Student: What surface does this nanobody cover on its target, a PucR C-terminal helix-turn-helix domain-containing protein from an Actinomycetes bacterium?

The target sequence is MTDRPDELQRFYSETLEPLIAYDEQYETELVQTLETFLDRDGNVAQTAQRLYTHRHTVRYRLERVRELSGLDVGSSDGRERLSLGLKAMRVLGIAAPRGPATEAGAEAGRVPGGPQDRQR

The starting binder is QVQLVESGGGLVQAGGSLRLSCAASGFSIIHYLIYWYRQAPGKEREWVAAISGDGGMIEYADSVKGRFTISRDNAKNTVYLQMNSLKPEDTAVYYCYVDSRRGYWGQGTQVTVSA

Predicted complex (target, then binder):
Amino acid sequence: MTDRPDELQRFYSETLEPLIAYDEQYETELVQTLETFLDRDGNVAQTAQRLYTHRHTVRYRLERVRELSGLDVGSSDGRERLSLGLKAMRVLGIAAPRGPATEAGAEAGRVPGGPQDRQR
Amino acid sequence: QVQLVESGGGLVQAGGSLRLSCAASGFSIIHYLIYWYRQAPGKEREWVAAISGDGGMIEYADSVKGRFTISRDNAKNTVYLQMNSLKPEDTAVYYCYVDSRRGYWGQGTQVTVSA
């Protein structure tokens, strides 16, 4: 038996909802960047490579995550709570906005010469 | 409609200076990381400098550190690149780029540095 839906909603509202709202308002990719960063074990260069973007962009977006959520991906507690927020988002069926970077990275606006371009 | 327009390029002798402008319309620069890139003939575009619209982050490529200064004027929705001590190797078309979900490029401004 679970009576945790409002706990999951609370976690989502405290962690990811501000990021989702920002991404929708300004056409940014904070949530996708956060998901990728955690999936790559906190490796900024691998995150930039996976997202077909510059490492400076990744660091900037993660700082924005800290500002909006109050949670720092550089701390163990911040990563754990943000990871839990992402899990809550998925369980609740909430879709994150996603940019064009998930497949080939051939979308308009990709920049040759960034870290991921040089490593390929 | 989102638009970036670069200006301020031109021909200059080595050791000279130019100031480039990137005027943005259709969005506010304060919410984004704005890059300057350049592309020399026959070469790939390479990043040169970056500034966040809120001013919290400024970065330079090693090849231009100490010679180039990026800045912004949020009231004019414009980013600048002050280029000093120019070298022939700085000859390129200079582009600004906003790193949003879609990403947008300006049309570029030519900088030519003669020996």

Tutor: It covers an acidic stretch around target Glu27 and Glu29, and a neighboring loop and helix bearing His54, His56, Thr57, Tyr60 and Arg61. Numbering runs sequentially along each chain, with no antibody scheme. All the structures and binding effects we discuss are computed predictions rather than measurements. Each trial is compared with the working design, meaning the best so far, and its substitutions carry forward only if it is superior.

Student: What happens in trial 1, with Y32F, L33Y, S52N and Y97F?

Tutor: They are expected to reduce affinity greatly, and no reliable pose emerges. Binder Tyr32 loses the hydroxyl available for bonding to the backbone of target Tyr26. Binder Leu33 lies against target His56, Thr57 and Tyr60, where tyrosine may be too bulky.

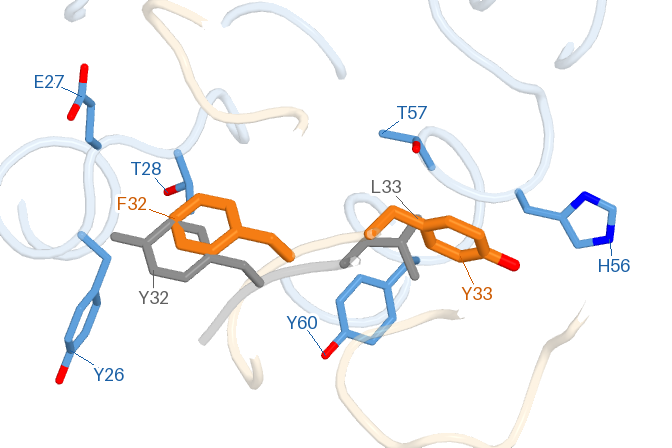
Y32F and L33Y, old side chains gray and new ones orange, beside target Tyr26, His56 and Tyr60 in blue. Only one of the repeated predictions is pictured each time, with dashes for its possible hydrogen bonds; the description keeps to bonds found in a majority of the models.

Student: And trial 2, with H31L, D99R and Y104R?

Tutor: It is far inferior by the score, and its placement is uncertain. Binder Asp99, in CDR3, hydrogen-bonds to target Thr53 and Thr57 and pairs with target Arg61. Arginine there would plausibly turn attraction into repulsion.

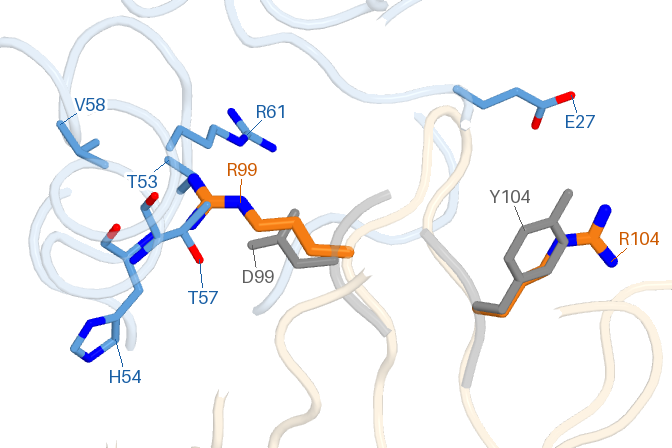
D99R and Y104R laid onto the earlier pose, near target Glu27, Thr53 and Arg61.

Student: Trial 3 combines H31L, Y35P and D99Q.

Tutor: Expected affinity is sharply reduced, with no dependable pose. Proline cannot reproduce binder Tyr35's packing against target His54 or its hydrogen bonds to target Thr57, and glutamine removes Asp99's charge. Either could contribute.

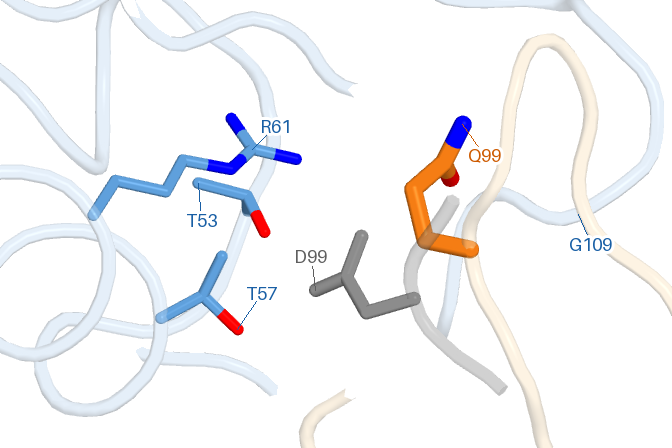
D99Q laid onto the earlier pose, near target Thr53, Thr57 and Arg61.

Student: What about S52A, G56S, S100R and G103R in trial 4?

Tutor: These are expected to enhance affinity, and all enter the working design. Binder Ser100 only grazes target Glu27, whereas Arg100 forms a salt bridge with it. Binder Arg103 reaches where glycine cannot, bonding to the backbone of target Leu51 and Tyr52, while binder Ala52 stays against target Tyr60. The arginines look useful, but the pose shifts and the credit is shared.

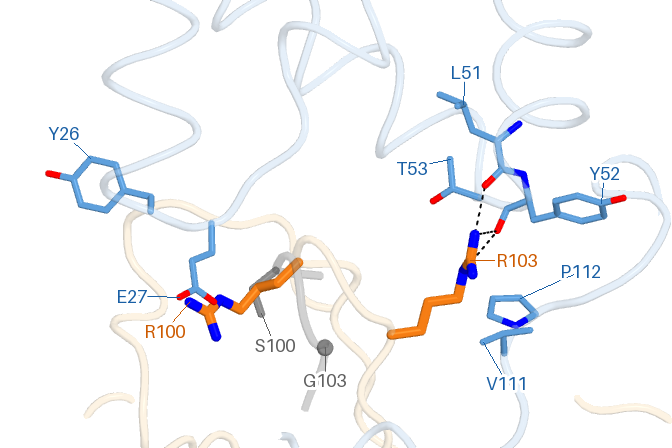
G103R and S100R with target Glu27, Leu51 and Tyr52.

Student: Trial 5 makes S28E, A52S, R100S and R103G.

Tutor: The result is inferior by the score. The salt bridge to target Glu27 and the bonds to target Leu51 and Tyr52 disappear, and binder Glu28 finds no lasting partner. That fits a contribution from the arginines.

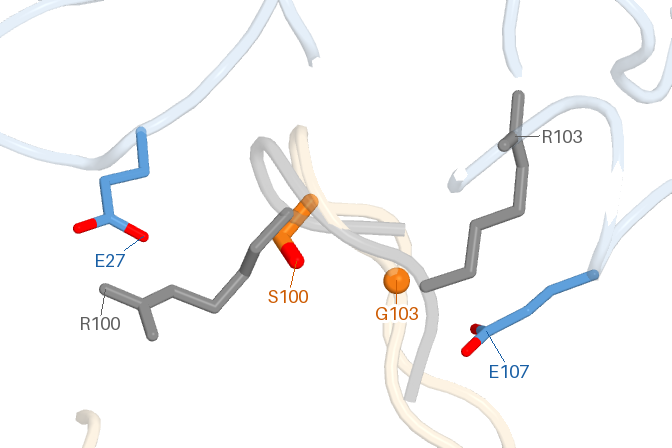
R103G and R100S near target Glu27 and Glu107, with the old binder laid onto the new pose.

Student: How does trial 6 fare, with Y32Q, R101K, R103P and Y104F?

Tutor: It is about level by the score, so the working design stays. Binder Gln32 keeps the bond to target Tyr26. Binder Lys101 loses Arg101's hydrogen bonds and its salt bridge with target Glu29. In the shifted pose, however, binder Pro103 and Asp99 engage target Arg110, which may compensate.

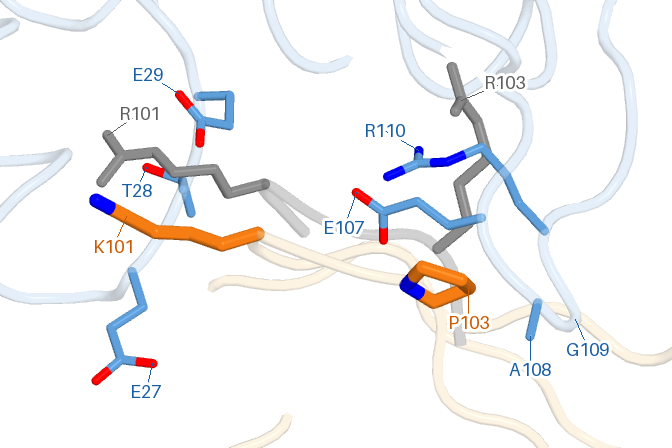
R101K and R103P with target Glu27, Glu29 and Arg110.

Student: Trial 7 pairs Y32W with L33Q.

Tutor: That is expected to reduce affinity substantially, and the complex cannot be modelled reliably. Glutamine puts a polar group where binder Leu33 meets the rings of target His56 and Tyr60, and tryptophan might crowd target Tyr26.

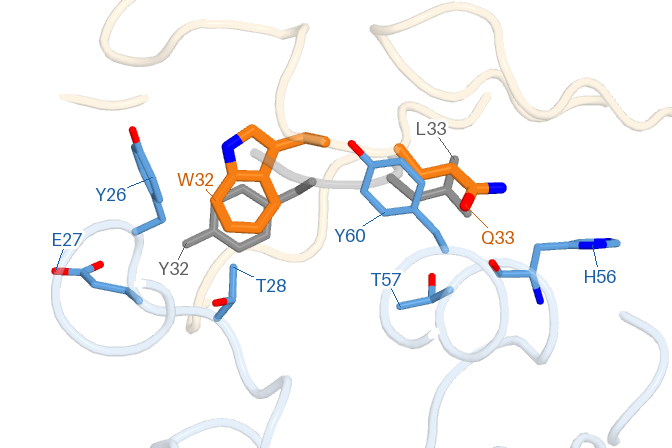
L33Q and Y32W with target Tyr26, His56 and Tyr60.

Student: What do E59I and Y97L do in trial 8?

Tutor: They are superior by the score and join the working design. Binder Ile59 still rests on target His56 but lacks Glu59's salt bridge with target Arg59. Binder position 97 has no stable contact before or after. The pose shifts and other interactions vanish, so the contacts do not explain this gain.

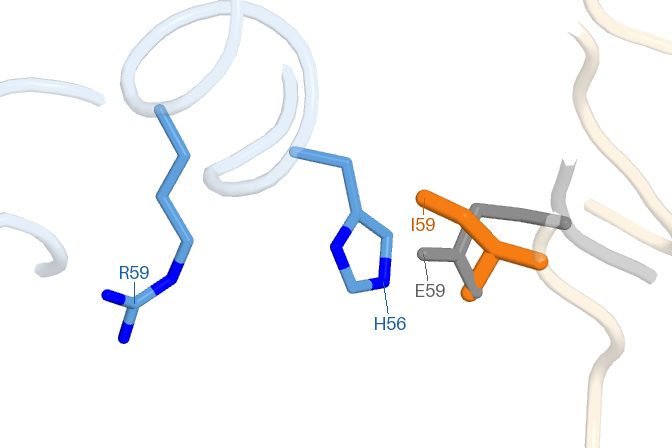
E59I with target His56 and Arg59.

Student: Trial 9 brings S56G, M57L, I59E and R100T.

Tutor: A large reduction in affinity is expected. Binder Leu57 lacks methionine's contact with target Tyr60, and binder Thr100 cannot form arginine's salt bridge with target Glu27. Both losses may matter.

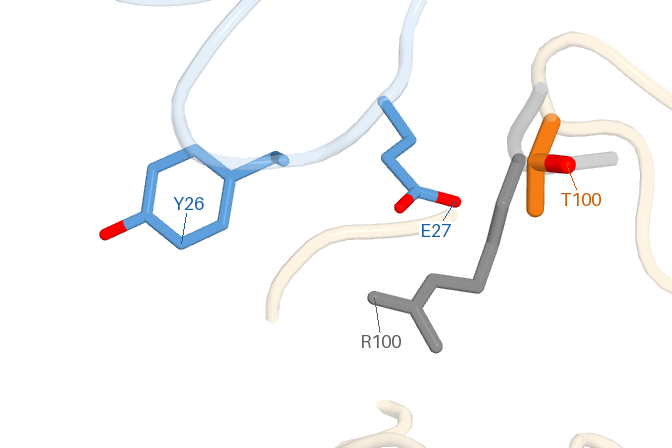
R100T with target Tyr26 and Glu27.

Student: And D99K with R101S, in trial 10?

Tutor: By the score it is far inferior, with no trustworthy pose. Binder Arg101 bonds to the backbone of target Asp23 and pairs with target Glu29, and serine has neither its reach nor its charge. Lysine also replaces the acid bonded to target Thr53, probably bringing positive charge near target Arg61.

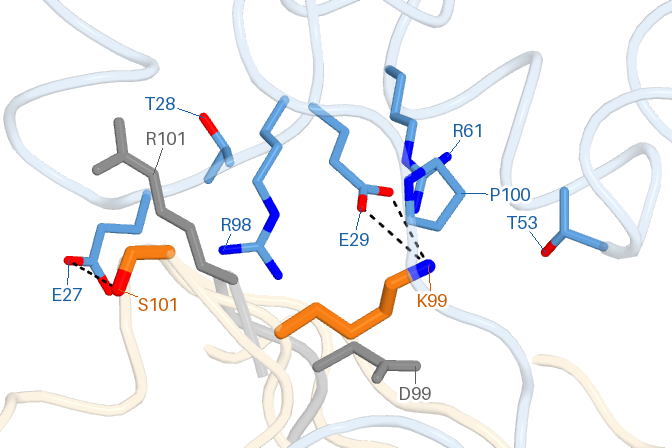
R101S and D99K with target Glu29, Thr53 and Arg61.

Student: Trial 11 tries Y32F, Y35E and S56Q.

Tutor: These are expected to reduce affinity markedly. Binder Phe32 drops the bond to target Tyr26, and binder Glu35 still bonds to target Thr57 but no longer covers target His54. A new bond from binder Gln56 to target Glu67 apparently cannot make up the difference.

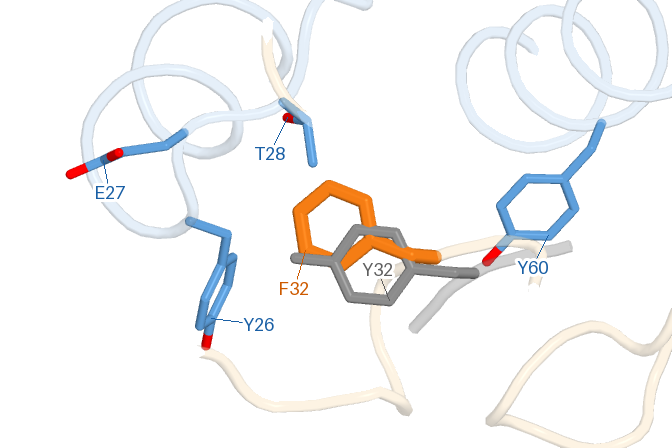
Y32F with target Tyr26 and Thr28.

Student: What follows from L33P and I59Q in trial 12?

Tutor: The variant is much inferior by the score, and its pose is unresolved. Proline could distort the backbone as well as remove leucine's packing against target His56 and Tyr60. Glutamine changes another neighbor of that histidine, so the blame cannot be separated.

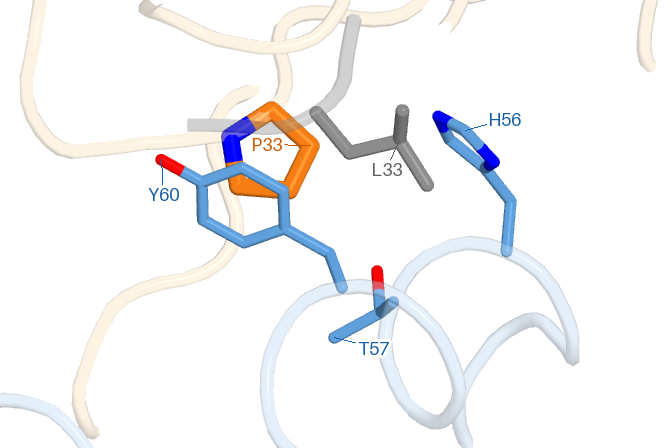
L33P with target His56, Thr57 and Tyr60.

Student: Trial 13 makes R100S and R103G.

Tutor: Together they are expected to reduce affinity, which isolates the two arginines as a useful pair. Binder Arg100's salt bridge with target Glu27 is lost. Binder Arg103 only brushes the target in this working design, so Arg100 may matter more here.

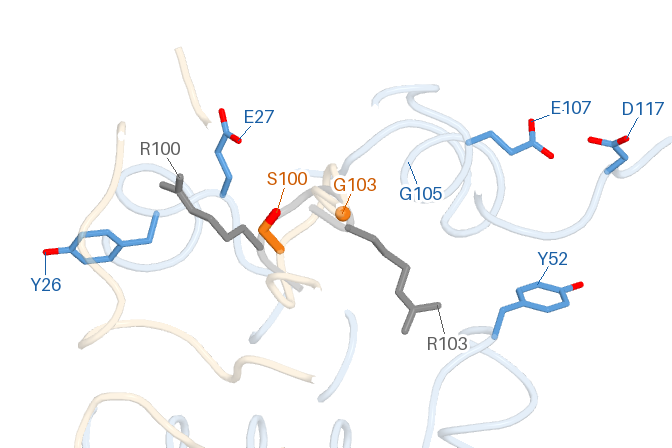
R100S and R103G with target Glu27, Tyr52 and Glu107.

Student: How about R101V and R103N in trial 14?

Tutor: They are far inferior by the score. Binder Val101 keeps the backbone-to-backbone bond with target Glu27 but loses arginine's links to target Asp23 and Glu29. Binder Asn103 makes no lasting contact. A short, nonpolar side chain seems poorly suited to the acidic stretch.

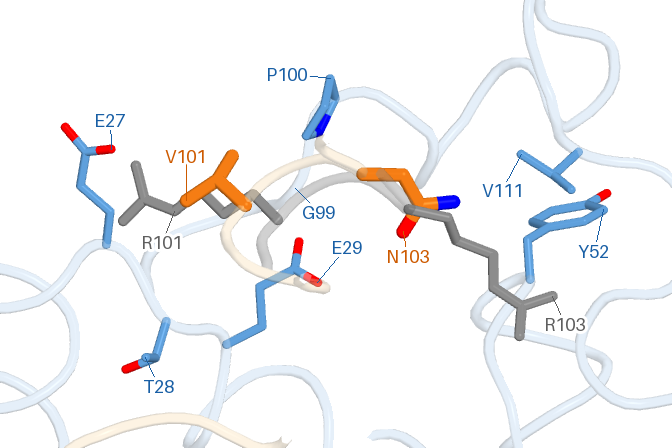
R101V and R103N with target Glu27, Glu29 and Tyr52.

Student: Trial 15 introduces I59E, L97Y and D99E.

Tutor: This is expected to enhance affinity and becomes the working design. Binder Glu99 keeps the bond to target Thr53 and regains the salt bridge with target Arg61. Binder Glu59 pairs with target Arg59 again, and binder Tyr97 meets target Pro112. With trial 8 undone, only D99E separates this design from the lower-ranked one of trial 4, so it earns credit, perhaps through its longer reach.

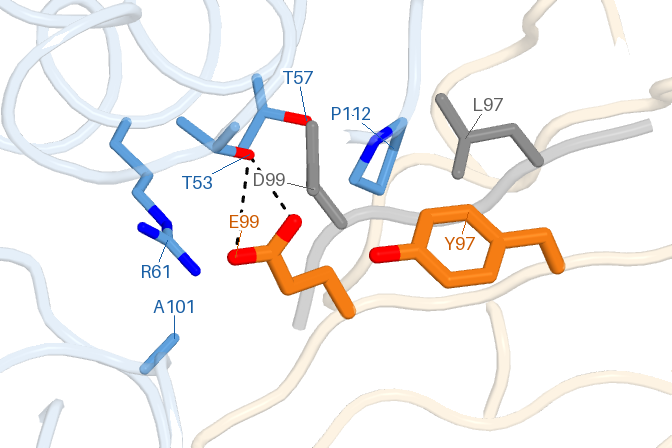
D99E and L97Y with target Thr53, Arg61 and Pro112.

Student: What of H31I, Y32F, R100K and R101N in trial 16?

Tutor: Predicted affinity is greatly reduced. Binder Lys100 preserves the salt bridge with target Glu27, but binder Asn101 loses the one with target Glu29. Binder Phe32 gives up the bond to target Tyr26, and binder Glu99 no longer pairs with target Arg61. These polar losses may add up.

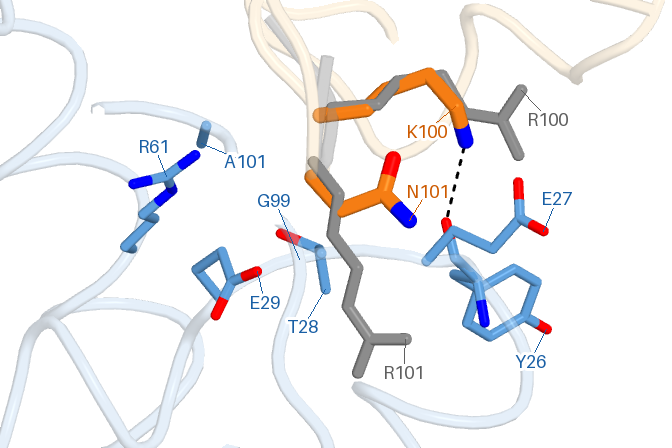
R101N and R100K with target Tyr26, Glu27 and Glu29.

Student: Trial 17 pairs H31V with L33T.

Tutor: It comes out far inferior by the score, without a credible pose. Binder His31 lies against target Tyr26, and binder Leu33 against target His56 and Tyr60. The shorter, beta-branched replacements may not reach those rings.

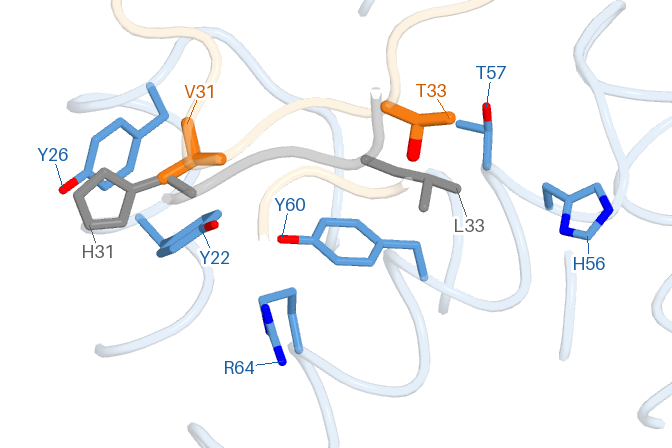
H31V and L33T with target Tyr26, His56 and Tyr60.

Student: And trial 18, with A52S, R100T and R103G?

Tutor: These are expected to reduce affinity considerably. Binder Ser52 still contacts target Tyr60, but binder Thr100 touches target Glu27 without a salt bridge, and binder Gly103 loses the hold on target Tyr52. The missing arginines are again a likely cause.

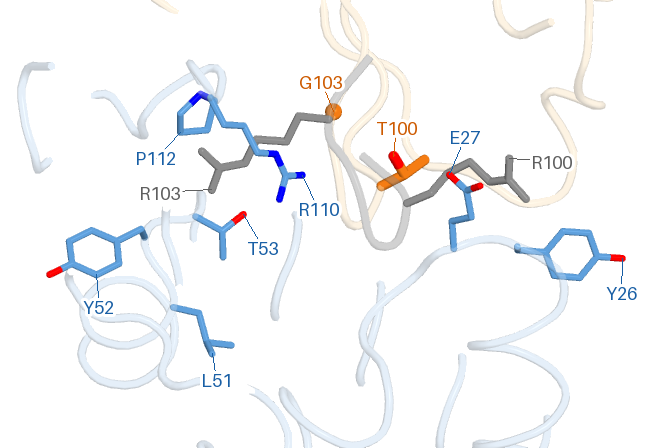
R103G and R100T with target Glu27, Tyr52 and Arg110.

Student: Trial 19 makes R100Y, R101K and R103P.

Tutor: That set is much inferior by the score. Binder Tyr100 only hydrogen-bonds to target Glu27, and binder Lys101 pairs with that residue while leaving target Glu29. Binder Pro103 loses target Tyr52. Since trial 6 tolerates R101K and R103P, losing Arg100 as well may be decisive, though the backgrounds differ.

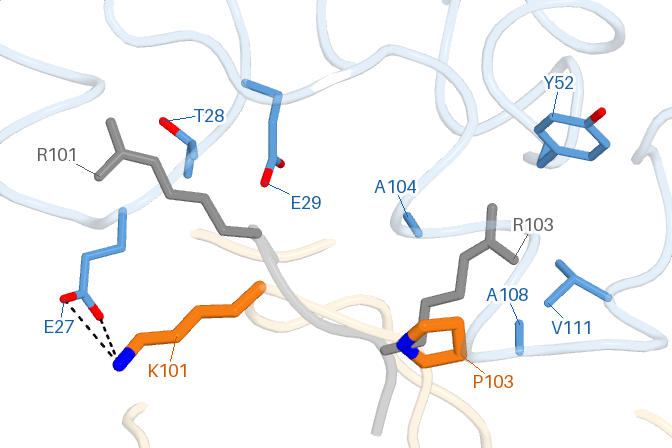
R101K and R103P with target Glu27, Glu29 and Tyr52.

Student: Which design is best overall?

Tutor: It is the one from trial 15, far superior to the start by the score and with a confidently predicted interface. It carries S52A, G56S, D99E, S100R and G103R.

Its sequence is QVQLVESGGGLVQAGGSLRLSCAASGFSIIHYLIYWYRQAPGKEREWVAAIAGDGSMIEYADSVKGRFTISRDNAKNTVYLQMNSLKPEDTAVYYCYVERRRRYWGQGTQVTVSA

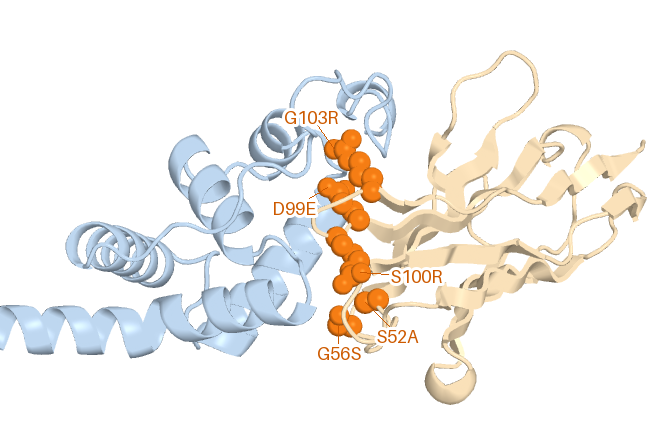
The final complex, target pale blue and binder pale orange, with side chains that differ from the start as orange spheres.

Student: So what does this target want from a binder?

Tutor: The predictions favor matching charges locally in CDR3. That means binder Glu99 facing target Thr53 and Arg61, and binder Arg100 and Arg101 facing target Glu27 and Glu29. Binder Arg103 adds contact with target Tyr52, although it and Arg101 can be replaced in one combination.

In CDR1, they favor leucine at 33 against target His56 and Tyr60, tyrosine at 35 against target His54 and Thr57, and a hydrogen-bond donor at 32 for the backbone of target Tyr26. Binder His31, Trp47, Ala52 and Met57 supply surrounding packing.

They disfavor a neutral or positive residue at binder position 99, uncharged residues at 100 and 101, and polar, aromatic or proline replacements for Leu33. Most of those substitutions come in groups, so each warning is an inference.